# Antibody Fv design against the glycine cleavage system H protein

The site on the bacterial glycine cleavage system H protein poses a mixed chemical problem. Its strands and loops place acidic side chains beside valines, alanines and phenylalanines, so a binder has to cover nonpolar surface while accommodating carboxylates and backbone groups that would otherwise bond to water.

Target sequence: MSDKKINYASDRKYAESHEWVKMEGDLAVIGISDYAQDQLGDVVFVELPAVGTTIEAGKAFGVVESVKAASDVFAPISGKVEAINEKLTTAPETVNKDSLGEGWFIKVRPSNSAEMNKLLDAATYQKKIEAGEIH

Starting Fv: VH: QVQLQESGPGLVKPSQTLSLTCSFSGFSLSTGGTGVGWIRQPSGKGLEWLAHIFSLGQKIYNPSLKSRLTISKDTSKNQVSLKITSVTAADTAVYFCAHIMRRSSEGGYWGQGTLVTVSS VL: DIQMTQSTSSLSASVGDRVTITCRASQSISGYLNWYQQKPGKAVKLLIYYASNLQSGVPSRFSGSGSGTDYTLTISSLQQEDFATYFCQQLLSFPLTFGQGTKLEIK

The two are predicted to dock like this:
């Protein structure tokens, strides 16, 4: 008797391409939403950039592969990659189990703080998904 | 016309470092999701995957050999290299490099292999 | 690690025969399986990718099937050039692993 529903954590911002950004001090932590991991199915591989890579908002920074599909992961903000989640190399299913926490992808030092203002809050992101405006 | 070609020393003494180079053409390690791996086959035995390097720089090693392996790439030369430290007779094998894709017909191309013998 | 087993190491057959080679995974691999052909002095050739998809340039007499843990390569009418060793490979998880191979010989 348990229901599984999508968690739209409100402590972060979302891109329409399903990446989330949560600030931890000076670093932006980036991952994919609970909706995205649910749509992808079982994640079998995650390719992440090297530490020190510069990413640009709207450009792909990595790849997620599931049993159903492979998808680019797009940068929600611009900045320099300071850390990558090495656990995903050996345990990519962590993305399915905890996409909002332990399944984080990268930590970035933002280069343009105004880019956060263009991202969606959780309520708006959820509304767009439920209305079929993004998939 | 994807092609890969291995080069290596042929003969290596025990305890030395084995160095291998894979030169390839017909694809580039500049496109996300693209990778090159190393596989070996000892005489009369099965294939053993050793390591992979991907276009974004991610490296993955066989955990049974991880402490002895180093994979690297030179994207400008279309080359991938593998080093194996502290070799023994158990490292005698034919070594292949390959462009392998998990769900796509774009991969599955292997070099012809290069024999490396570890002998004193 | 996912172990791949090809229980038959050698198989004798005649030109024109239908040949079936099997491969079993130690756990479900969700179709992440390739079949390869290996001949001495030649590069390894991909035949089938993702369990059942025929690679470009591979004759239609080759086919792959299976799901979960059990996978099959079939050659519907064996030709002279098909005598080789055939390997399966799982690609679901690292380390990538191979079956031990099945050598197909002329009877």
């Amino acid at each position: 008797m348990s229901d599984k529903k999508i968690n739209y954590a409100s402590d972060r911002k979302y891109a329409e391409s399903h990446e989330w950004v949560k600030m931890e001090g000076d670093l932006a932590v980036i991952g994919i939403s609970d909706y995205a991991q649910d749509q992808l199915g079982d994640v079998v591989f995650v390719e992440l950039p090297a530490v020190g890579t510069t990413i640009e908002a709207g450009k792909a920074f990595g790849v997620v592969e599931s049993v159903k599909a492979a998808s680019d992961v797009f940068a929600p903000i611009s900045g320099k990659v300071e850390a990558i989640n090495e656990k995903l190399t050996t345990a990519p299913e962590t993305v399915n189990k905890d996409s909002l926490g332990e399944g984080w992808f990268i930590k970035v030092r933002p280069s343009n703080s105004a880019e956060m203002n263009k991202l969606l809050d959780a309520a708006t992101y959820q509304k767009k998904i439920e209305a079929g405006e993004i998939h | 016309q994807v092609q890969l070609q291995e080069s290596g020393p042929g003969l290596v003494k025990p305890s030395q470092t084995l160095s291998l180079t894979c030169s390839f053409s017909g694809f580039s390690l500049s496109t996300g999701g693209t990778g090159v791996g190393w596989i070996r086959q000892p005489s009369g035995k099965g294939l053993e995957w050793l390591a992979h390097i991907f276009s974004l720089g991610q490296k993955i090693y066989n955990p049974s050999l991880k402490s002895r392996l180093t994979i690297s790439k030179d994207t400008s030369k279309n080359q991938v290299s593998l080093k194996i430290t502290s070799v023994t007779a158990a490292d005698t094998a034919v070594y292949f490099c390959a462009h392998i894709m998990r769900r796509s017909s774009e991969g599955g191309y292997w070099g012809q292999g290069t024999l490396v013998t570890v002998s004193s | 690690d996912i172990q791949m087993t090809q229980s038959t190491s050698s198989l004798s057959a005649s030109v024109g025969d239908r040949v079936t080679i099997t491969c079993r995974a130690s756990q479900s691999i969700s179709g992440y399986l390739n079949w390869y052909q290996q001949k001495p002095g030649k590069a390894v050739k991909l035949l089938i990718y993702y369990a059942s998809n025929l690679q470009s340039g591979v004759p239609s007499r080759f086919s792959g099937s299976g799901s979960g843990t059990d996978y099959t390569l079939t050659i519907s009418s064996l030709q002279q050039e098909d005598f080789a060793t055939y390997f399966c490979q799982q690609l679901l998880s690292f380390p990538l692993t191979f079956g031990q191979g099945t050598k197909l010989e002329i009877k």

Every structure and outcome here reflects a computed view of the interface, and none comes from an experiment. Residues are numbered sequentially along each chain, without an antibody numbering scheme. Each mutant is made from the parent, the best design at that point.

At the start, heavy Gly33 in CDR-H1 and heavy Phe54, Ser55, Leu56 and Gln58 in CDR-H2 surround target Glu47. In CDR-H3, heavy Arg102 forms a salt bridge with target Glu65, and heavy Arg103 bonds to the backbone of target Val67. Light Tyr32, Leu92 and Phe94 cover target Val44 and Phe45.

## Heavy G32K and F54H, light S30I

Predicted affinity is lower with heavy G32K, heavy F54H and light S30I. Where the glycine only grazes target Glu47 and Val63, heavy Lys32 rests on Val63 and forms a salt bridge with target Asp72. Heavy His54 keeps the phenylalanine's contacts with target Phe45 and Glu47, and light Ile30 remains peripheral.

Heavy Ser55 and Arg103 gain hydrogen bonds, but heavy Gly33 loses its backbone bond to target Glu47. That loss, or the more polar ring against Phe45, may outweigh the gains.

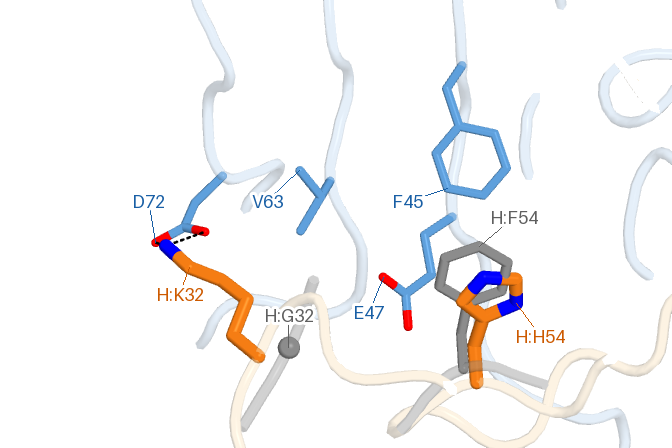
Heavy F54H and G32K beside target Phe45, Glu47, Val63 and Asp72, with old side chains gray, new ones orange and target residues blue. Only one of the repeated predictions is pictured each time, with dashes for its possible hydrogen bonds; some don't hold up in repeat predictions, and the text doesn't count them.

## Heavy L56T and R103H

Heavy L56T with R103H is predicted to impair binding severely. In the parent, heavy Leu56 lies against target Glu47 and Gly62 and bonds to Glu47 through its backbone, while heavy Arg103 reaches the backbone of target Val67. The mutant cannot be placed reliably on the target, so its contacts are unknown. Both replacements are shorter, and the loss of nonpolar surface or of positive charge could be responsible.

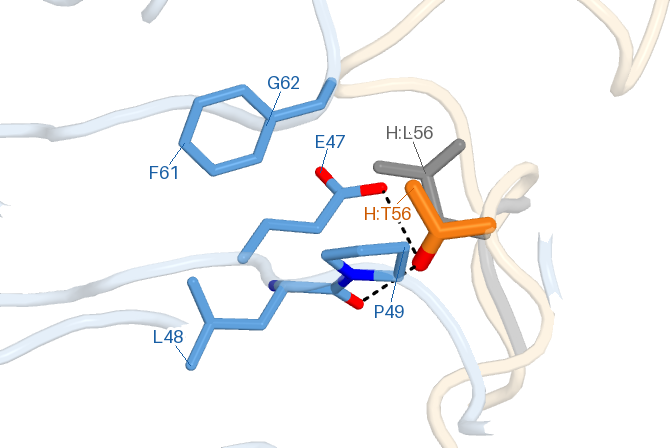
Heavy L56T with target Glu47, Leu48, Pro49, Phe61 and Gly62.

## Heavy Q58E

With heavy Q58E alone, predicted affinity is far lower. The parent's glutamine sits against target Glu47 and hydrogen-bonds to target Thr89, whereas the mutant yields no dependable binding geometry. Glutamate has nearly the same shape, but it is negatively charged and its side chain cannot donate a hydrogen bond. Repulsion from Glu47 is a likely explanation.

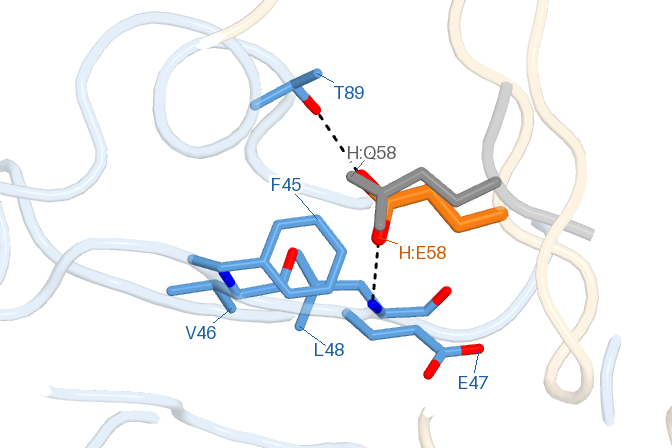
Heavy Q58E near target Phe45, Val46, Glu47, Leu48 and Thr89.

## Heavy G32L, I100Q and E106D

The modelled interface deteriorates sharply with heavy G32L, I100Q and E106D. Heavy Leu32 settles on target Val63, which the glycine hardly reaches. Heavy Ser55 adds a hydrogen bond to target Glu47, and heavy Leu56 meets target Pro49.

These gains do not explain the outcome. Heavy positions 100 and 106 have no consistent target contact before or after, so any harm from them is presumably indirect, perhaps through the shape of CDR-H3.

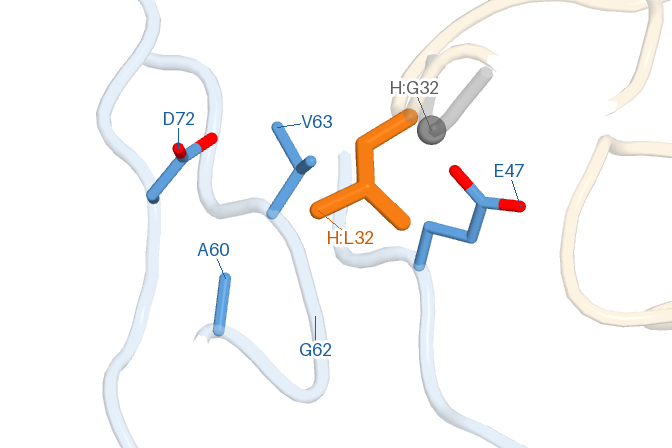
Heavy G32L with target Glu47, Ala60, Gly62, Val63 and Asp72.

## Heavy M101S, light G31N

Heavy M101S and light G31N leave predicted affinity essentially unchanged. Neither position, in CDR-H3 and CDR-L1 respectively, engages the target in either form. Heavy Arg103 loses its hydrogen bond to the backbone of target Val67 without an evident net cost. The starting design remains the parent.

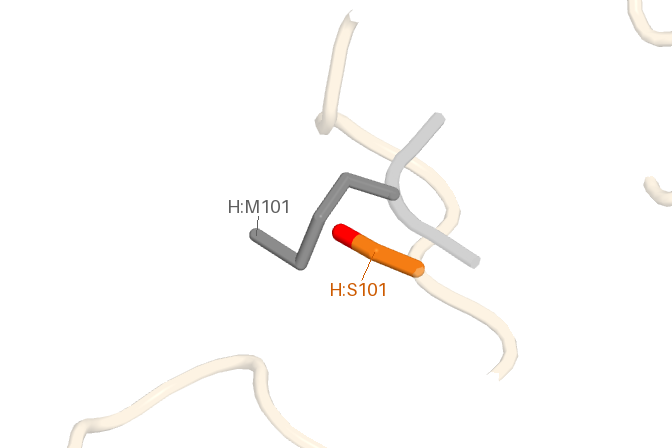
Heavy M101S, with no target residue near enough to draw.

## Heavy G32L and G33R

Together, heavy G32L and G33R are predicted to improve binding. Heavy position 33 gives up its backbone bond to target Glu47, but the arginine extends across target Val63 and Ala70 to form a salt bridge with Asp72. Heavy Leu32 only brushes target Ala60 and Asp72, and heavy Ser55 gains a hydrogen bond to Glu47.

Arginine appears to suit this patch because its aliphatic stem can cover nonpolar residues while its tip pairs with the acid. The contacts point to it as the larger contributor, although it is not tested alone. Both substitutions are carried forward.

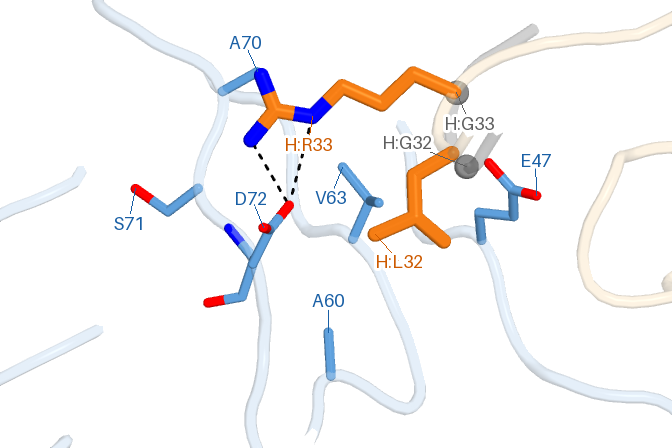
Heavy G33R and G32L facing target Glu47, Ala60, Val63, Ala70 and Asp72.

## Heavy L32P and I60L

The modelled interface holds about level with heavy L32P and I60L. Proline gives up only the faint contacts of heavy Leu32. In CDR-H2, heavy Leu60 keeps target Thr89 but loses the isoleucine's contact with target Phe45, and a hydrogen bond from heavy Ser55 to target Glu47 disappears. This parent seems to depend little on those interactions. Neither substitution is kept.

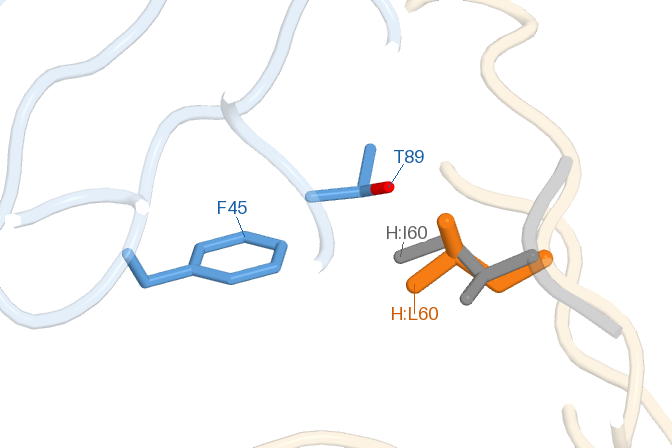
Heavy I60L beside target Phe45 and Thr89.

## Light Y32R

Light Y32R makes predicted affinity much lower. The CDR-L1 tyrosine lies on target Val44 and Glu65 and hydrogen-bonds to Glu65 and the backbone of Ser66. Arginine replaces all of this with a salt bridge to Glu65, and heavy Arg103 loses its bond to the backbone of target Val67. A matching charge is apparently a poor exchange for a ring that covers nonpolar surface and also positions a hydroxyl.

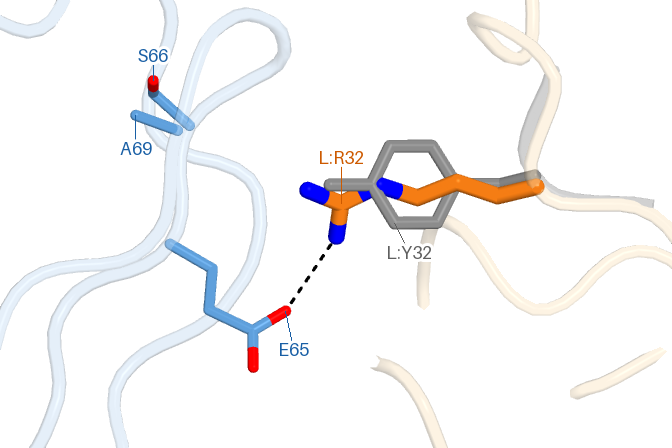
Light Y32R near target Glu65, Ser66 and Ala69, with the old binder superimposed on the new pose.

## Heavy I100M

Predicted affinity is about the same with heavy I100M. Neither side chain makes a lasting target contact, although heavy Arg33 gains a backbone hydrogen bond to target Glu47. This CDR-H3 position seems to accept another hydrophobic residue of similar size. The parent retains isoleucine.

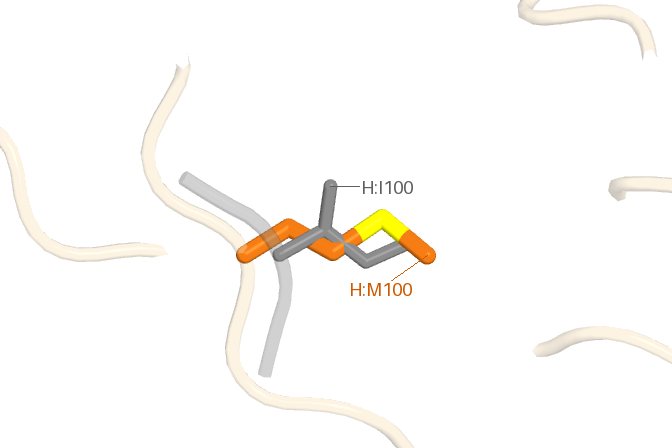
Heavy I100M, with no target residue within drawing distance.

## Heavy G57T

Heavy G57T is predicted to impair binding. The threonine makes firmer contact with target Ala50 than the glycine does, so the contacts alone do not account for the result. Glycine allows backbone angles that are difficult for a beta-branched residue, and CDR-H2 may need that freedom here.

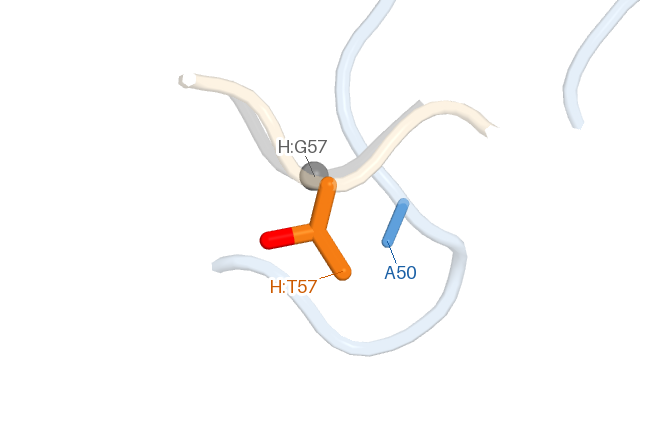
Heavy G57T next to target Ala50.

## Heavy G35A, K59T and M101L

The modelled interface improves with heavy G35A, K59T and M101L. None of these positions, one in each heavy CDR, touches the target consistently before or after. The visible gain is elsewhere, as heavy Leu56 comes to rest on target Phe61. A change in how the loops are supported is plausible, but no single substitution can be credited. This mutant becomes the parent.

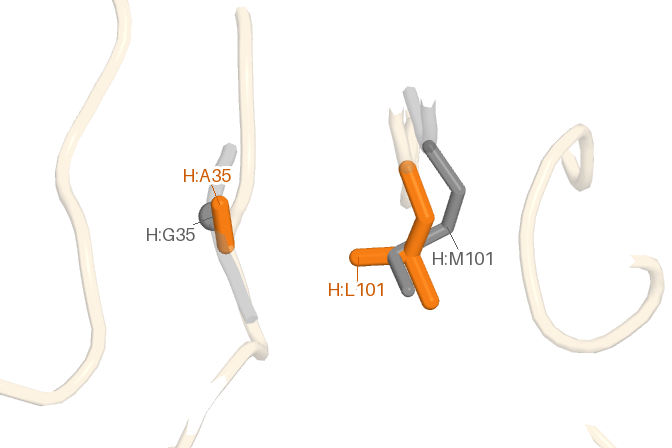
Heavy G35A and M101L, with no target residue close enough to show.

## Heavy R33G and I100Q

Predicted affinity is far lower after heavy R33G and I100Q. Removing the arginine removes its contacts with target Val63 and Ala70, its hydrogen bond to the Ala70 backbone and its salt bridge with Asp72. Heavy Gly33 and Ser55 gain backbone bonds to target Glu47, and heavy Leu32 takes up Val63. However, heavy Leu56 leaves target Gly62 and heavy Ile60 leaves target Phe45.

Losing the arginine is probably costly. Yet heavy Gln100, again without direct contact, appears in a second steep predicted decline, so a polar residue there may share the responsibility.

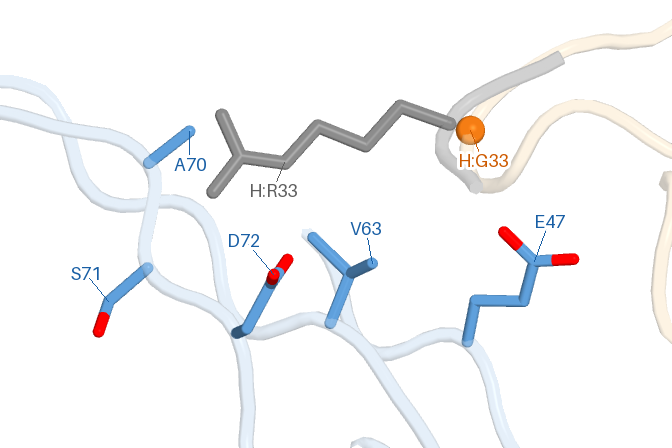
Heavy R33G with target Glu47, Val63, Ala70, Ser71 and Asp72.

## Heavy S55G

With heavy S55G, predicted affinity is higher. The serine's hydrogen bond to target Glu47 is lost, leaving the glycine only a glancing contact. Heavy Leu56 also releases Glu47, and heavy Arg33 no longer lies against target Ala70. In return, heavy Leu32 fits against target Glu47, Phe61 and Gly62.

Removing the serine side chain may give CDR-H1 room to settle, or let CDR-H2 bend differently. A hydrogen bond to a carboxylate competes with water and can be worth less than the close packing that replaces it. The substitution joins the parent.

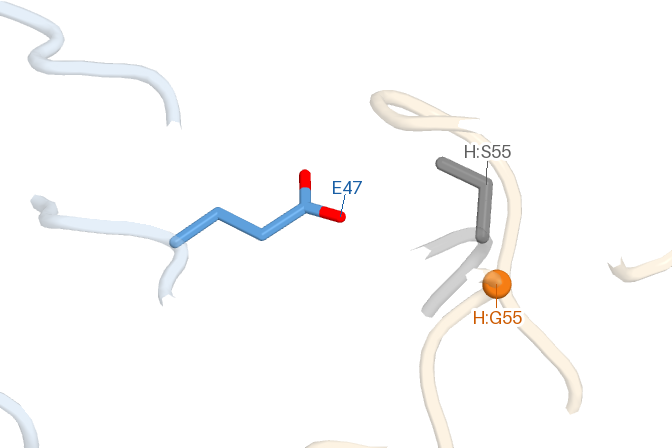
Heavy S55G beside target Glu47.

## Heavy L56I, light Y32L

Heavy L56I with light Y32L is predicted to impair binding greatly. Heavy Ile56 keeps target Pro49 and the backbone-to-backbone bond with Ala50, but exchanges Phe61 for Glu47 and Leu48. Light Leu32 loses the tyrosine's hold on target Val44 and Glu65 and merely skims Val67.

Nearby, heavy Gln58 trades packing against target Leu48 for a bond to the Val46 backbone, heavy Arg102 leaves target Phe45, and heavy Arg103 meets target Ala69. Given the result for light Y32R, the missing tyrosine is the likelier cause, though the isoleucine may contribute.

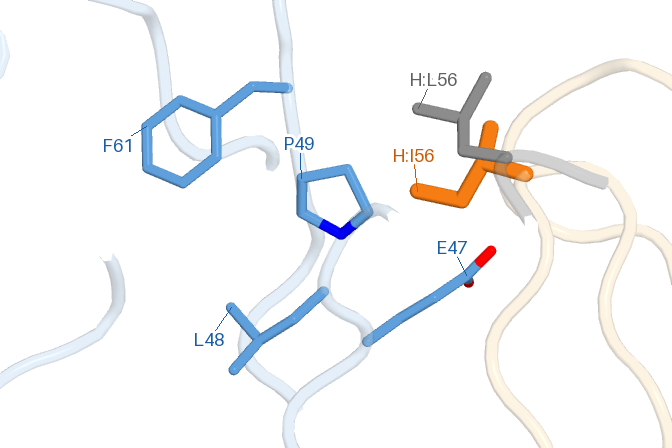
Heavy L56I among target Glu47, Leu48, Pro49 and Phe61.

## Heavy L32P, light Y32L and Q55E

With heavy L32P, light Y32L and light Q55E, the modelled interface deteriorates severely. Heavy Leu32 now spans target Glu47 and Ala60 through Val63, and proline retains only traces of that contact. Light Leu32 again loses target Val44 and Glu65, while light position 55 stays out of contact. Heavy Leu56 shifts from target Ala50 and Phe61 toward Glu47 and Leu48, and heavy Gln58 shifts from Leu48 toward target Thr89.

Proline may cost more than it does in the earlier parent, where heavy Leu32 has little contact to lose. The loss of the tyrosine prevents a firm conclusion.

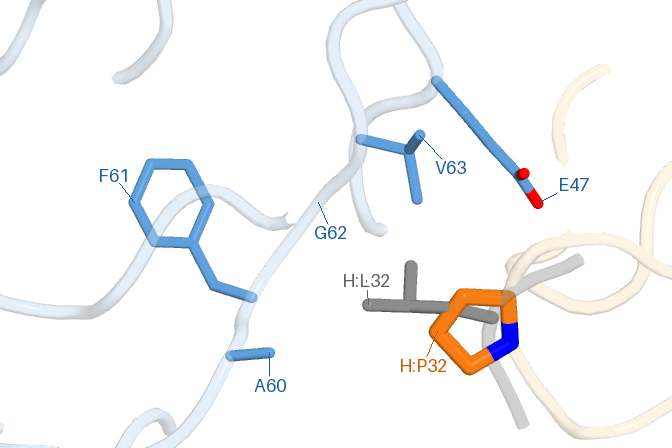
Heavy L32P with target Glu47, Ala60, Phe61, Gly62 and Val63.

## Heavy R102H and R103V

Heavy R102H and R103V lower predicted affinity. In the parent, both arginines form salt bridges with target Glu65, and heavy Arg103 also bonds to the backbone of target Ser66 and Val67. Heavy His102 keeps target Phe45, adds Val44 and hydrogen-bonds to Glu65. Heavy Val103 also meets Phe45 and bonds to Glu65 through its backbone. The carboxylate still has partners, but neutral bonds and extra nonpolar contact apparently fall short of what the arginines supply.

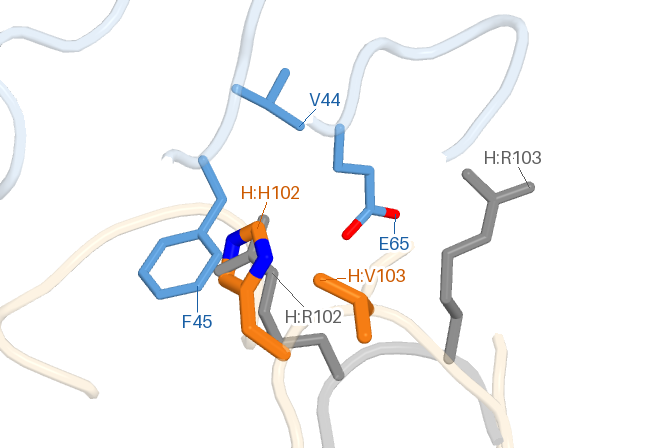
Heavy R103V and R102H near target Val44, Phe45 and Glu65, with the old binder overlaid on the new pose.

## Heavy L32H and R33K

The modelled interface deteriorates with heavy L32H and R33K. Heavy Lys33 reproduces the arginine's backbone bond to target Glu47, contact with Val63 and salt bridge with Asp72. Heavy His32 keeps Val63 and hydrogen-bonds to Asp72, but gives up the leucine's coverage of target Glu47, Ala60, Phe61 and Gly62. Heavy Leu56 also loses Phe61. Reduced packing seems the better explanation, although a cost from lysine cannot be excluded. The parent is retained.

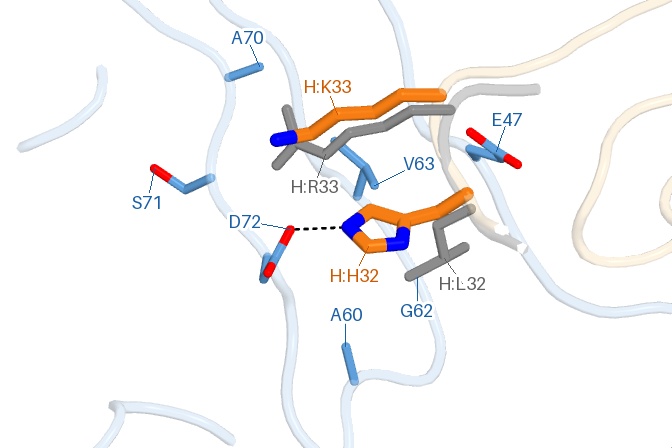
Heavy L32H and R33K with target Glu47, Ala60, Gly62, Val63, Ala70 and Asp72.

## The final design

The best design is the heavy S55G mutant, which also carries heavy G32L, G33R, G35A, K59T and M101L with the original light chain. Its predicted affinity is far higher than that of the starting Fv, and its interface is modelled with confidence.

Final Fv: VH: QVQLQESGPGLVKPSQTLSLTCSFSGFSLSTLRTAVGWIRQPSGKGLEWLAHIFGLGQTIYNPSLKSRLTISKDTSKNQVSLKITSVTAADTAVYFCAHILRRSSEGGYWGQGTLVTVSS VL: DIQMTQSTSSLSASVGDRVTITCRASQSISGYLNWYQQKPGKAVKLLIYYASNLQSGVPSRFSGSGSGTDYTLTISSLQQEDFATYFCQQLLSFPLTFGQGTKLEIK

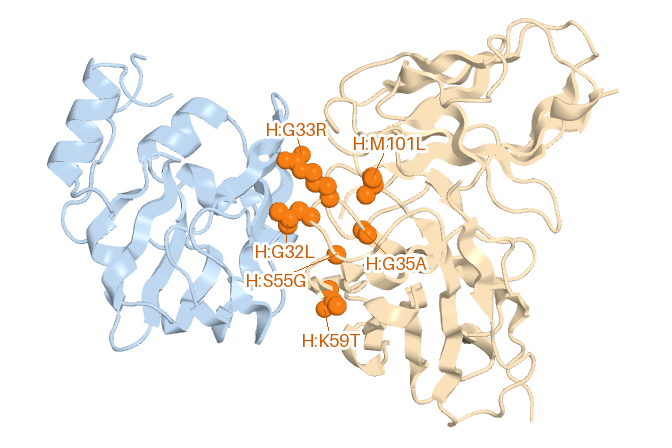
The whole final complex, with the target pale blue, the binder pale orange and side chains that differ from the start as orange spheres.

## What this target wants from a binder

The predictions favor positive charge at target Asp72 and Glu65, combined with close coverage of the nonpolar surface around them. Heavy Arg33 serves Asp72, and heavy Arg102 and Arg103 serve Glu65. Light position 32 favors tyrosine, which covers target Val44 while bonding to Glu65.

Hydrophobic side chains carry most of the remaining modelled interface. Heavy Leu32 and Leu56 cover the region around target Phe61, while heavy Phe54, heavy Ile60, light Leu92 and light Phe94 cover target Val44 and Phe45. In CDR-H2, the predictions favor glycine at heavy positions 55 and 57 and a neutral glutamine at 58, which bonds to the backbone of target Leu48. Heavy Ala35, Thr59 and Leu101 are favored as a group, despite lacking direct contact.

The clearest things to avoid are an acid at heavy 58, threonine at heavy 57 and replacement of light Tyr32. Glutamine at heavy 100 is also suspect, though never tested alone. An added salt bridge or hydrogen bond does not ensure higher predicted affinity here, especially when it displaces good packing.